A binder for this site on allene oxide cyclase from Actinomycetes bacterium faces a mixed chemical surface. The target's strands expose leucine, phenylalanine and threonine side chains, while arginines and a lysine on those strands and a neighboring loop add positive charge. Every structure here is a model of the binder with its target, and every outcome is predicted from those models rather than measured.

Target sequence: MRKTLLAVTAGLGLGLIGGSATLGSTELTKPGTIRLTTRGLAEQFVDRAGPGRGAGDMIVIRELLYNKAITRKAIGHAELVCTYTGEFSRQCNGTFSLPRGKIVVAGALVYRQFYVLAVVGGTGLYDNVRGSLTVTLLERSPRRDLVFFRLIV

Starting binder, 63 residues: SQEELEALFQALIKELRTLLKQAEETEADDEGMSKKEKKKLMKKINKKIDKVIEQIQEVQAAM

Here is the predicted structure of the unmutated complex.
């Protein structure tokens, strides 16, 4: 009962996968915009390049995500890692983890009051998403930002 | 002018911070409001927040 049993098992697995894919083939409507506020959870500067901020230094940022008002429990979190490319510039990568999936962002920034990153992909609801992220500083201490995604498919 | 845009941007950020604080205080109120009153007030505050955010975005696009 060697190859025949394996073929039957594989057939059942393929049937379930095929059935699920067929039932869910209609793309769900994705939100065109997402507006969040954030609360800084941790910000860690990693000094790799000597005194002050310079190329090779890193910053690791963790934030809690909320619906526009911070009036309920956090709905998600974000992690960003930035590597400085000069005194006033850095390259960032980040992931926003939300209840229906993840949004991945990347880009360079130099403006401190607000900045824009590219949306380079996602998971779950946000699979194959593109667009932009605008982050606007609301307060420095405690760290609070306004986050705005403009998404396209 | 850019100076006028920067001044407006900062004023809008300050207004947004005030509205967010009001929302937090309203949600945290255990003493004076029924659940129905909270929901109605939060809806009004969130509507104001939406308008201020739209204005911030318009200013950012012009900067």
């Amino acid at each position: 009962m060697r190859k025949t049993l394996l073929a039957v098992t594989a057939g059942l697995g393929l049937g379930l996968i095929g059935g699920s894919a067929t039932l869910g083939s209609t793309e769900l409507t994705k939100p065109g915009t997402i507006r969040l506020t954030t609360r800084g959870l941790a910000e860690q500067f990693v000094d790799r390049a000597g005194p002050g901020r310079g190329a090779g230094d890193m910053i690791v940022i963790r934030e809690l995500l909320y619906n526009k008002a911070i009036t309920r429990k956090a709905i998600g979190h974000a992690e960003l890692v930035c590597t400085y490319t000069g005194e006033f510039s850095r390259q960032c990568n980040g992931t926003f983890s939300l209840p229906r999936g993840k949004i991945v962002v990347a880009g360079a920034l130099v403006y401190r009051q607000f900045y824009v990153l590219a949306v380079v992909g996602g998971t779950g609801l946000y699979d194959n998403v593109r667009g932009s992220l605008t982050v606007t500083l609301l307060e420095r201490s405690p760290r609070r930002d306004l986050v705005f995604f403009r998404l396209i498919v | 002018s850019q100076e006028e845009l920067e001044a407006l941007f900062q004023a809008l950020i300050k207004e947004l911070r005030t509205l967010l604080k009001q929302a937090e205080e309203t949600e945290a109120d255990d003493e004076g409001m029924s659940k129905k009153e909270k929901k109605k007030l939060m809806k009004k505050i969130n509507k104001k927040i939406d308008k201020v955010i739209e204005q911030i975005q318009e200013v950012q696009a012009a900067m």

The binder presents two helices. On the first, Ile13, Leu16 and Arg17 rest against target Leu138, and Glu24 pairs with target Arg144. On the second, Asp50 pairs with target Lys68, while Ile53, Gln57 and Gln60 lie across the strands. Each variant mutates the parent, meaning the best binder so far, and is compared with it.

## Variant 1: positions 24 and 50

Mutating Glu24 to Lys and Asp50 to Glu is predicted to weaken binding. Glu50 keeps the salt bridge to target Lys68, but Lys24 loses hold of target Arg144 and Ile70. Placing a positive charge beside an arginine is the likelier cause. The parent is kept.

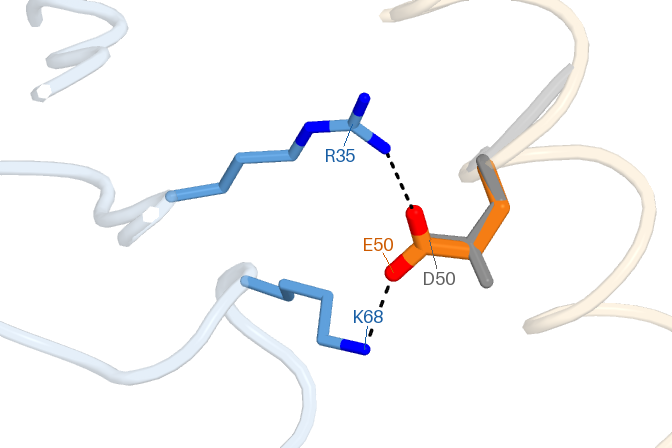
Asp50 to Glu near target Arg35 and Lys68, with the old side chain gray, the new one orange and target residues blue. These views use one predicted model apiece and draw its polar contacts as dashes; only those that persist from model to model count as bonds in the text.

## Variant 2: positions 6 and 24

Glu6 to Gln with Glu24 to Asp leaves predicted binding about the same. Position 6 gains a hydrogen bond to target Gln113. The shorter Asp24 still reaches target Arg144, trading contact with Ile70 for a hydrogen bond to Thr71, which suggests that charge matters more here than length. Neither mutation is adopted.

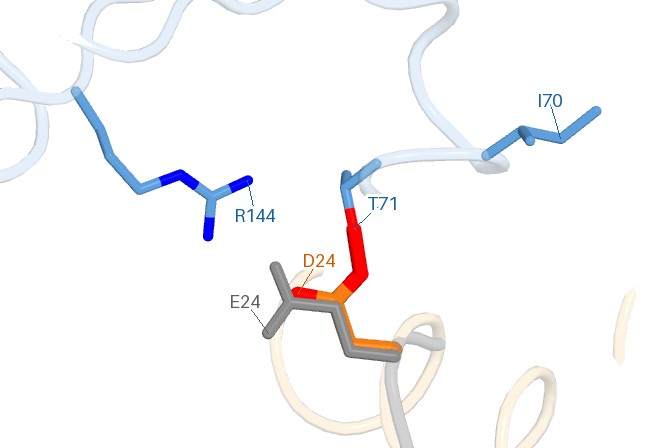
Glu24 to Asp beside target Ile70, Thr71 and Arg144.

## Variant 3: positions 24 and 53

The variant with Glu24 to Pro and Ile53 to Val is far inferior by the score. Proline forfeits the salt bridge and may distort the first helix. Ile53 lay against target Arg35, Lys68 and Leu146, whereas the smaller valine only grazes Thr134. The binder shifts, and its Arg17 and Met63 lose packing too. The parent stands.

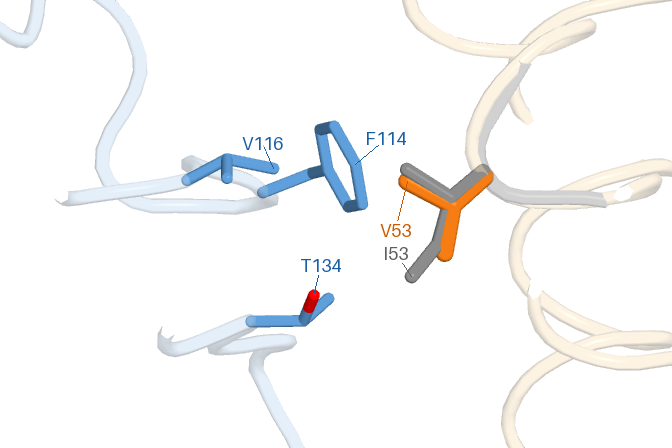
Ile53 to Val near target Phe114, Val116 and Thr134, with the old binder overlaid on the new pose.

## Variant 4: positions 16 and 57

Together, Leu16 to Val and Gln57 to Leu are predicted to strengthen binding. Leu57 replaces a polar amide against target Phe148, plausibly a better match for that ring, while Val16 nearly loses touch with target Leu138. Elsewhere, binder Glu6 gains a hydrogen bond to target Gln113, and binder Glu54 a salt bridge to target Arg35. This variant becomes the parent.

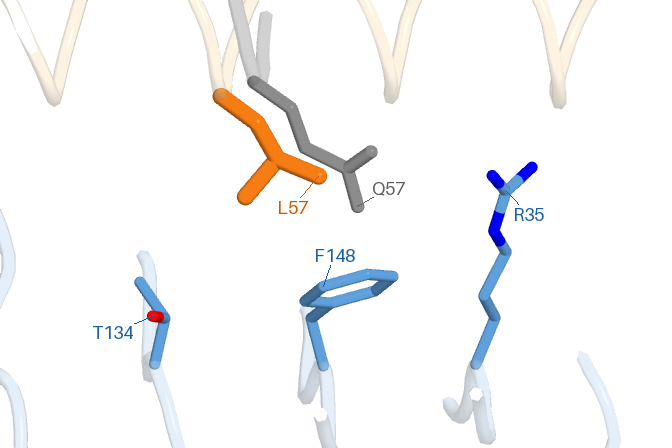
Gln57 to Leu among target Arg35, Thr134 and Phe148.

## Variant 5: positions 6, 56 and 60

Glu6 to Arg, Ile56 to Arg and Gln60 to Arg are predicted to weaken binding greatly. In the parent, these residues meet target Gln113, Phe114 and Thr136 and brush Leu146. The variant cannot be placed reliably, so its contacts are unknown, though three added positive charges may be repelled by an arginine-rich site. All three are dropped.

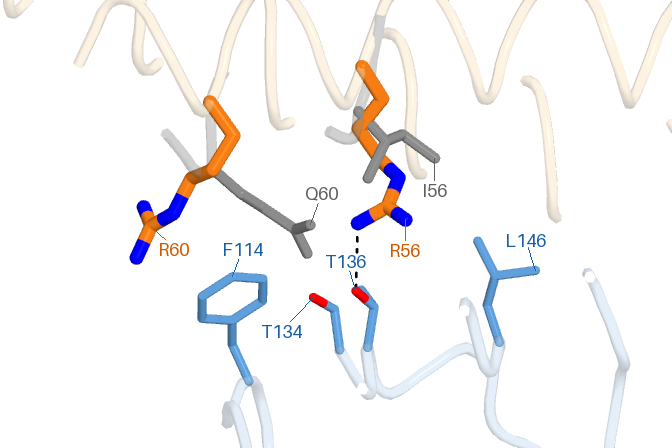
Gln60 to Arg and Ile56 to Arg near target Phe114, Thr134, Thr136 and Leu146.

## Variant 6: positions 16 and 49

With Val16 to Phe and Ile49 to Met, the design is superior by the score. Where valine only skimmed target Leu138, the phenyl ring spans target Thr37, Leu138 and Leu146, probably burying more nonpolar surface. On the second helix, Met49 turns a glancing contact with target Lys68 into close packing. Binder Glu24 adds a salt bridge to target Arg39, and binder Met42 reaches target Ala69. Both mutations carry forward.

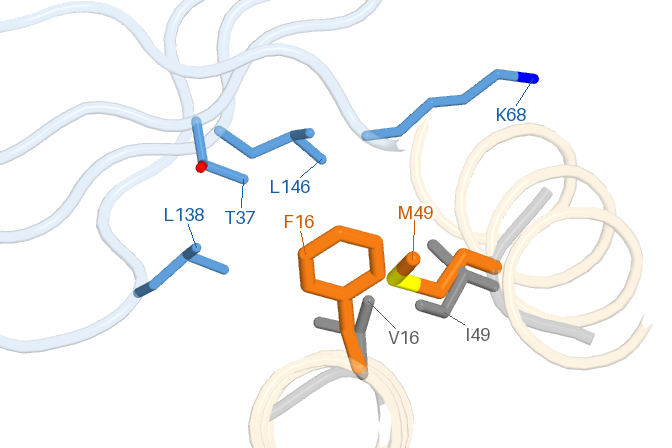
Val16 to Phe and Ile49 to Met with target Thr37, Lys68, Leu138 and Leu146.

## Variant 7: positions 20, 23 and 53

Combining Leu20 to Tyr, Ala23 to Lys and Ile53 to Met gives a design far inferior by the score. The parent's Leu20 sits against target Thr37 and Arg144, and its Ile53 against target Arg35, Leu146 and Phe148. No dependable arrangement emerges for the variant, so crowding by tyrosine or repulsion of Lys23 near the target loop remains conjecture. The parent is unchanged.

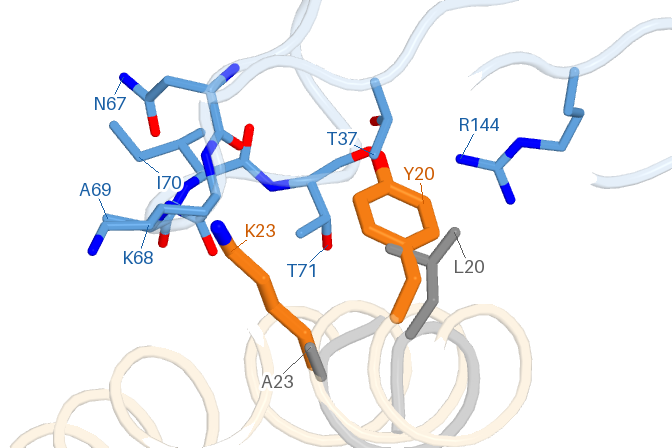
Leu20 to Tyr and Ala23 to Lys, overlaid on the parent's pose, near target Thr37, Ile70, Thr71 and Arg144.

## Variant 8: positions 46 and 50

Asn46 to Gln plus Asp50 to Gln is predicted to weaken binding sharply. Gln46 settles against target Ala69, but neutral Gln50 offers only a hydrogen bond to target Lys68, where aspartate formed salt bridges with both Lys68 and Arg35. The missing charge probably matters, and binder Leu20, Glu27 and Met42 also lose packing. The variant is set aside.

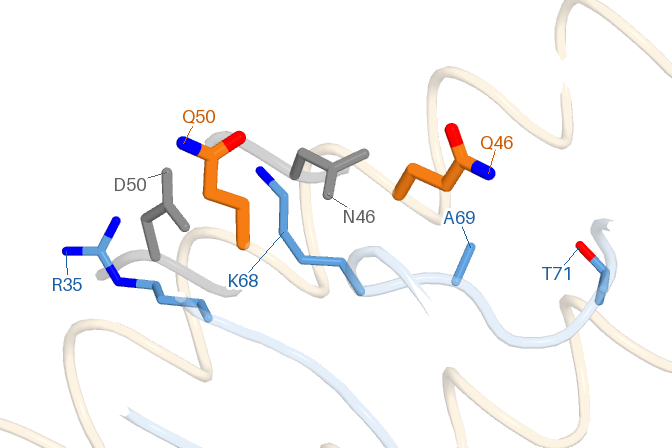
Asp50 to Gln and Asn46 to Gln beside target Arg35, Lys68 and Ala69.

## Variant 9: positions 20 and 50

By the score, Leu20 to Phe with Asp50 to Glu is far inferior. Phe20 keeps target Arg144 but leaves Thr37 for Ile70, and Glu50 keeps target Lys68 but releases Arg35. Binder Phe16, Arg17 and Met42 lose packing as well, suggesting that the larger side chains disturb the surrounding fit. The parent remains.

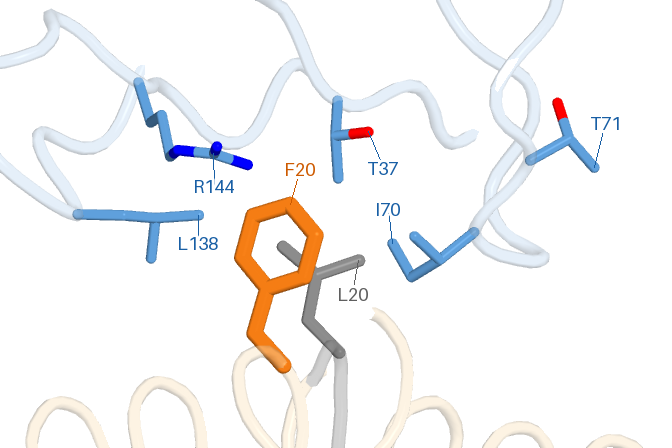
Leu20 to Phe among target Thr37, Ile70, Leu138 and Arg144.

## Variant 10: positions 13, 27 and 28

Ile13 to Val, Glu27 to Val and Ala28 to Val are predicted to strengthen binding. Val13 still meets target Leu138. At the end of the first helix, Val27 gives up hydrogen bonds to target Thr71 and Arg72 but stays against Ile70, while Val28 takes over the packing on target Arg72. Nonpolar contact may suit this loop, since polar groups must shed water to bond with it.

The second helix adjusts too: Asn46 and Met49 engage target Arg35, while Met42 and Asp50 lose some packing. Binder Glu24 also gains contact with target Ile70. All three mutations enter the parent, their separate contributions unknown.

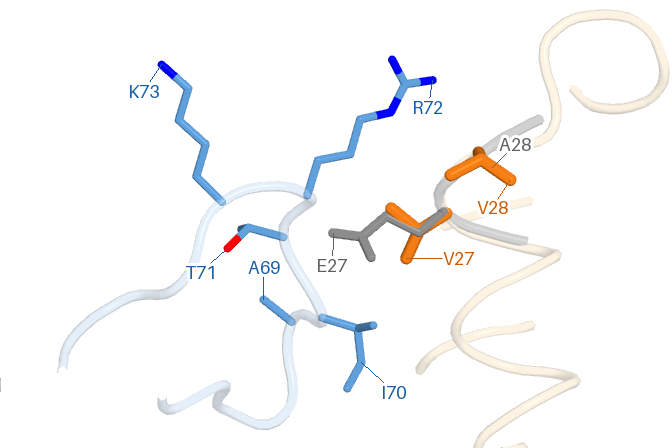
Glu27 to Val and Ala28 to Val beside target Ile70, Thr71 and Arg72.

## Variant 11: positions 17, 24 and 50

Changing Arg17 to Asp, Glu24 to Met and Asp50 to Asn is predicted to weaken binding severely. This removes the acids that pair with target Arg39, Arg144, Arg35 and Lys68, along with the arginine that hydrogen-bonds to the backbone of target Leu138. Those losses may explain why the model finds no trustworthy placement. None is carried forward.

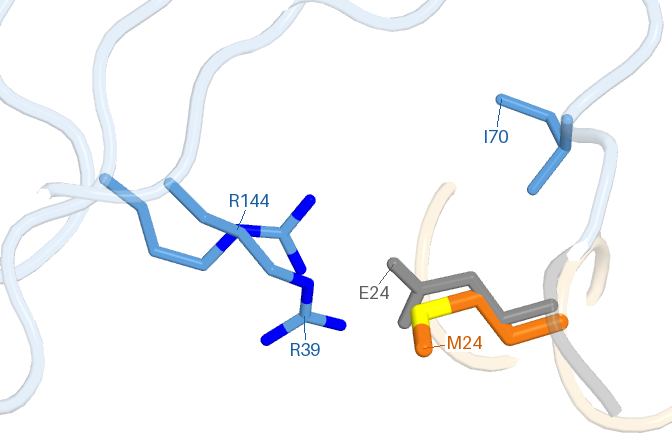
Glu24 to Met, overlaid on the parent's pose, near target Arg39, Ile70 and Arg144.

## Variant 12: positions 13, 30 and 60

Val13 to Leu, Asp30 to Glu and Gln60 to Glu leave the design roughly level by the score. Position 13 switches from target Leu138 to Gln113, and Glu30, in the binder's loop, loses the salt bridge to target Arg72. Glu60 preserves glutamine's contacts with target Phe114 and Thr136, consistent with its similar shape. Small effects may cancel, and the parent is retained.

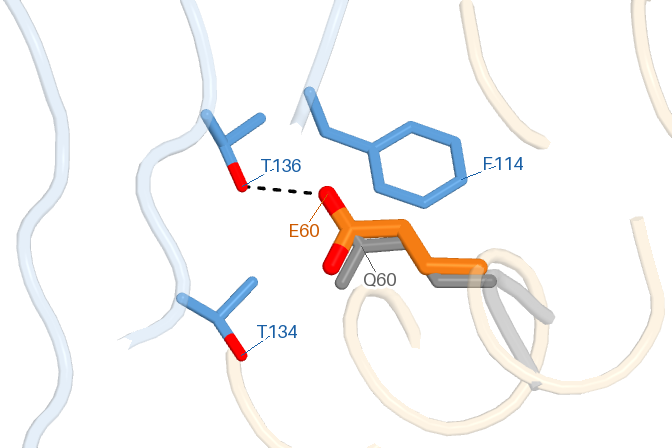
Gln60 to Glu with target Phe114, Thr134 and Thr136.

## Variant 13: positions 27 and 49

Reverting Val27 to Glu and Met49 to Ile is predicted to weaken binding greatly. Position 27 moves from target Ile70 to Arg72, and position 49 from target Arg35 to Lys68 and Ala69. Binder Asn46 loses its hydrogen bonds and binder Ile53 leaves target Phe148, which a new salt bridge from binder Glu54 to target Arg35 apparently cannot offset. Val27 and Met49 stay.

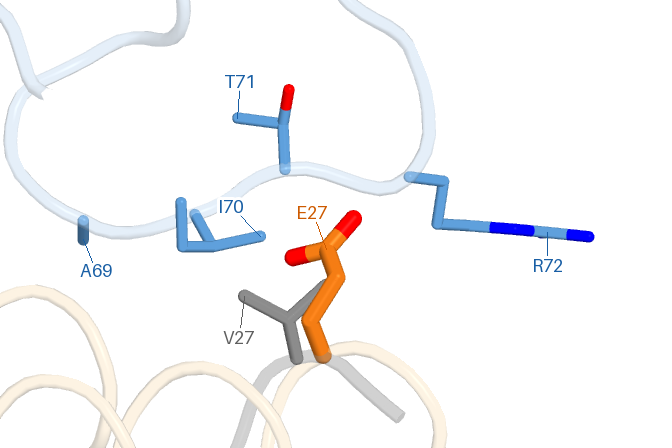
Val27 to Glu near target Ala69, Ile70, Thr71 and Arg72.

## Variant 14: positions 23 and 57

The pairing of Ala23 to Leu and Leu57 to Trp is inferior by the score. Leu23 makes fuller contact with target Ile70, and Trp57 keeps target Phe148 while exchanging Thr134 for Arg150. These contacts do not readily explain the decline. The parent is kept.

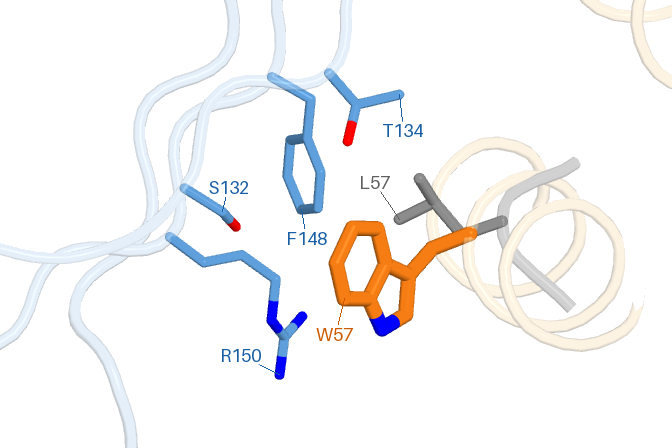
Leu57 to Trp beside target Thr134, Phe148 and Arg150.

## Variant 15: positions 50 and 60

Asp50 to Glu and Gln60 to His produce a variant far inferior by the score. Glu50 holds its salt bridges to target Arg35 and Lys68. His60 stays against target Phe114 but loses the hydrogen bond to Thr136, and binder Phe16 and Met63 lose packing. Either the lost bond or the longer acid could be responsible, and neither mutation is kept.

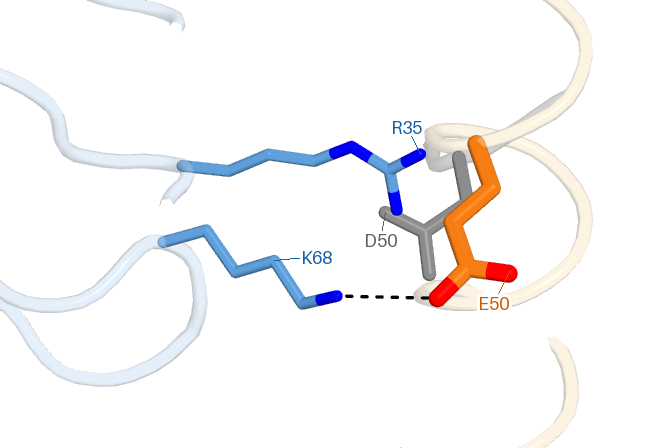
Asp50 to Glu with target Arg35 and Lys68.

## Variant 16: positions 16 and 50

Phe16 to Leu with Asp50 to Ser is predicted to weaken binding by a wide margin. Leu16 retains target Leu138 but no longer reaches Thr37 or Leu146. Ser50 replaces the salt bridges with a hydrogen bond to target Arg35, and nearby binder Asn46 and Met49 lose contacts. Both helices appear to loosen their hold, and the parent stands.

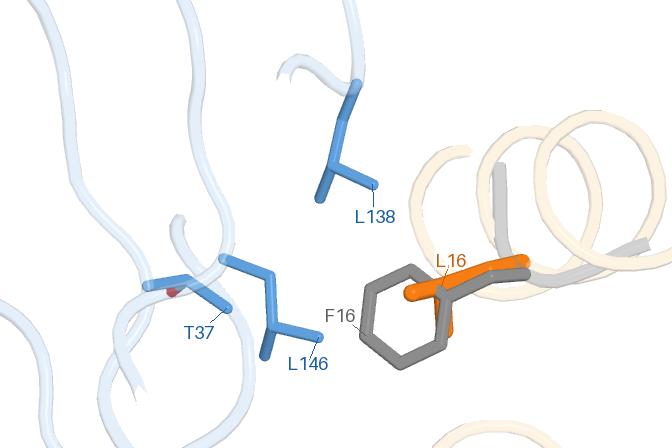
Phe16 to Leu among target Thr37, Leu138 and Leu146.

## The resulting design and the target's preferences

The best design is variant 10, far superior to the start by the score and with a confidently modeled interface. It differs from the start by Val13, Phe16, Val27, Val28, Met49 and Leu57.

Final sequence: SQEELEALFQALVKEFRTLLKQAEETVVDDEGMSKKEKKKLMKKINKKMDKVIEQILEVQAAM

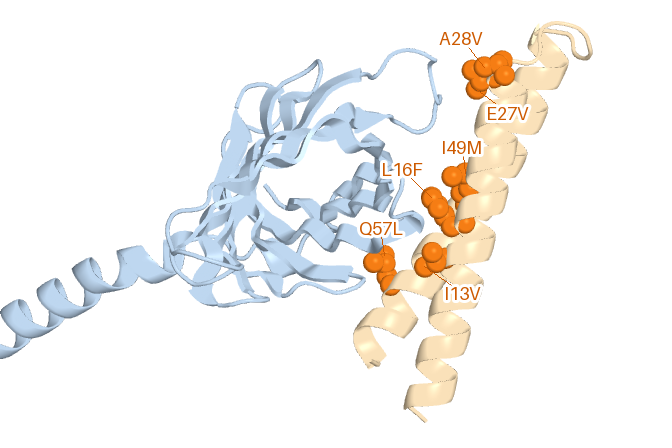
The whole final complex, with the target pale blue, the binder pale orange and side chains that differ from the start as orange spheres.

The predictions favor a nonpolar center on the target's strands: an aromatic ring at binder position 16 over target Thr37, Leu138 and Leu146, leucine at 20 on target Thr37, and isoleucine at 53 and leucine at 57 against target Phe148. They also favor valines at binder positions 27 and 28 against target Ile70 and Arg72, and methionine at 49 along target Arg35.

Around that center, they favor an acid at binder position 24 facing target Arg39 and Arg144, and aspartate at 50 between target Arg35 and Lys68. Hydrogen bonds from binder Arg17 and Asn46, and from glutamine or glutamate at 60, complete the modeled fit.

The predictions argue against removing those acids, adding clusters of positive charge, putting proline in the first helix, or placing bulky aromatics at 20 or 57. Every variant that replaces binder Asp50 fares worse, even with glutamate. Because the mutations always come in groups, each of these preferences is an inference from combined changes.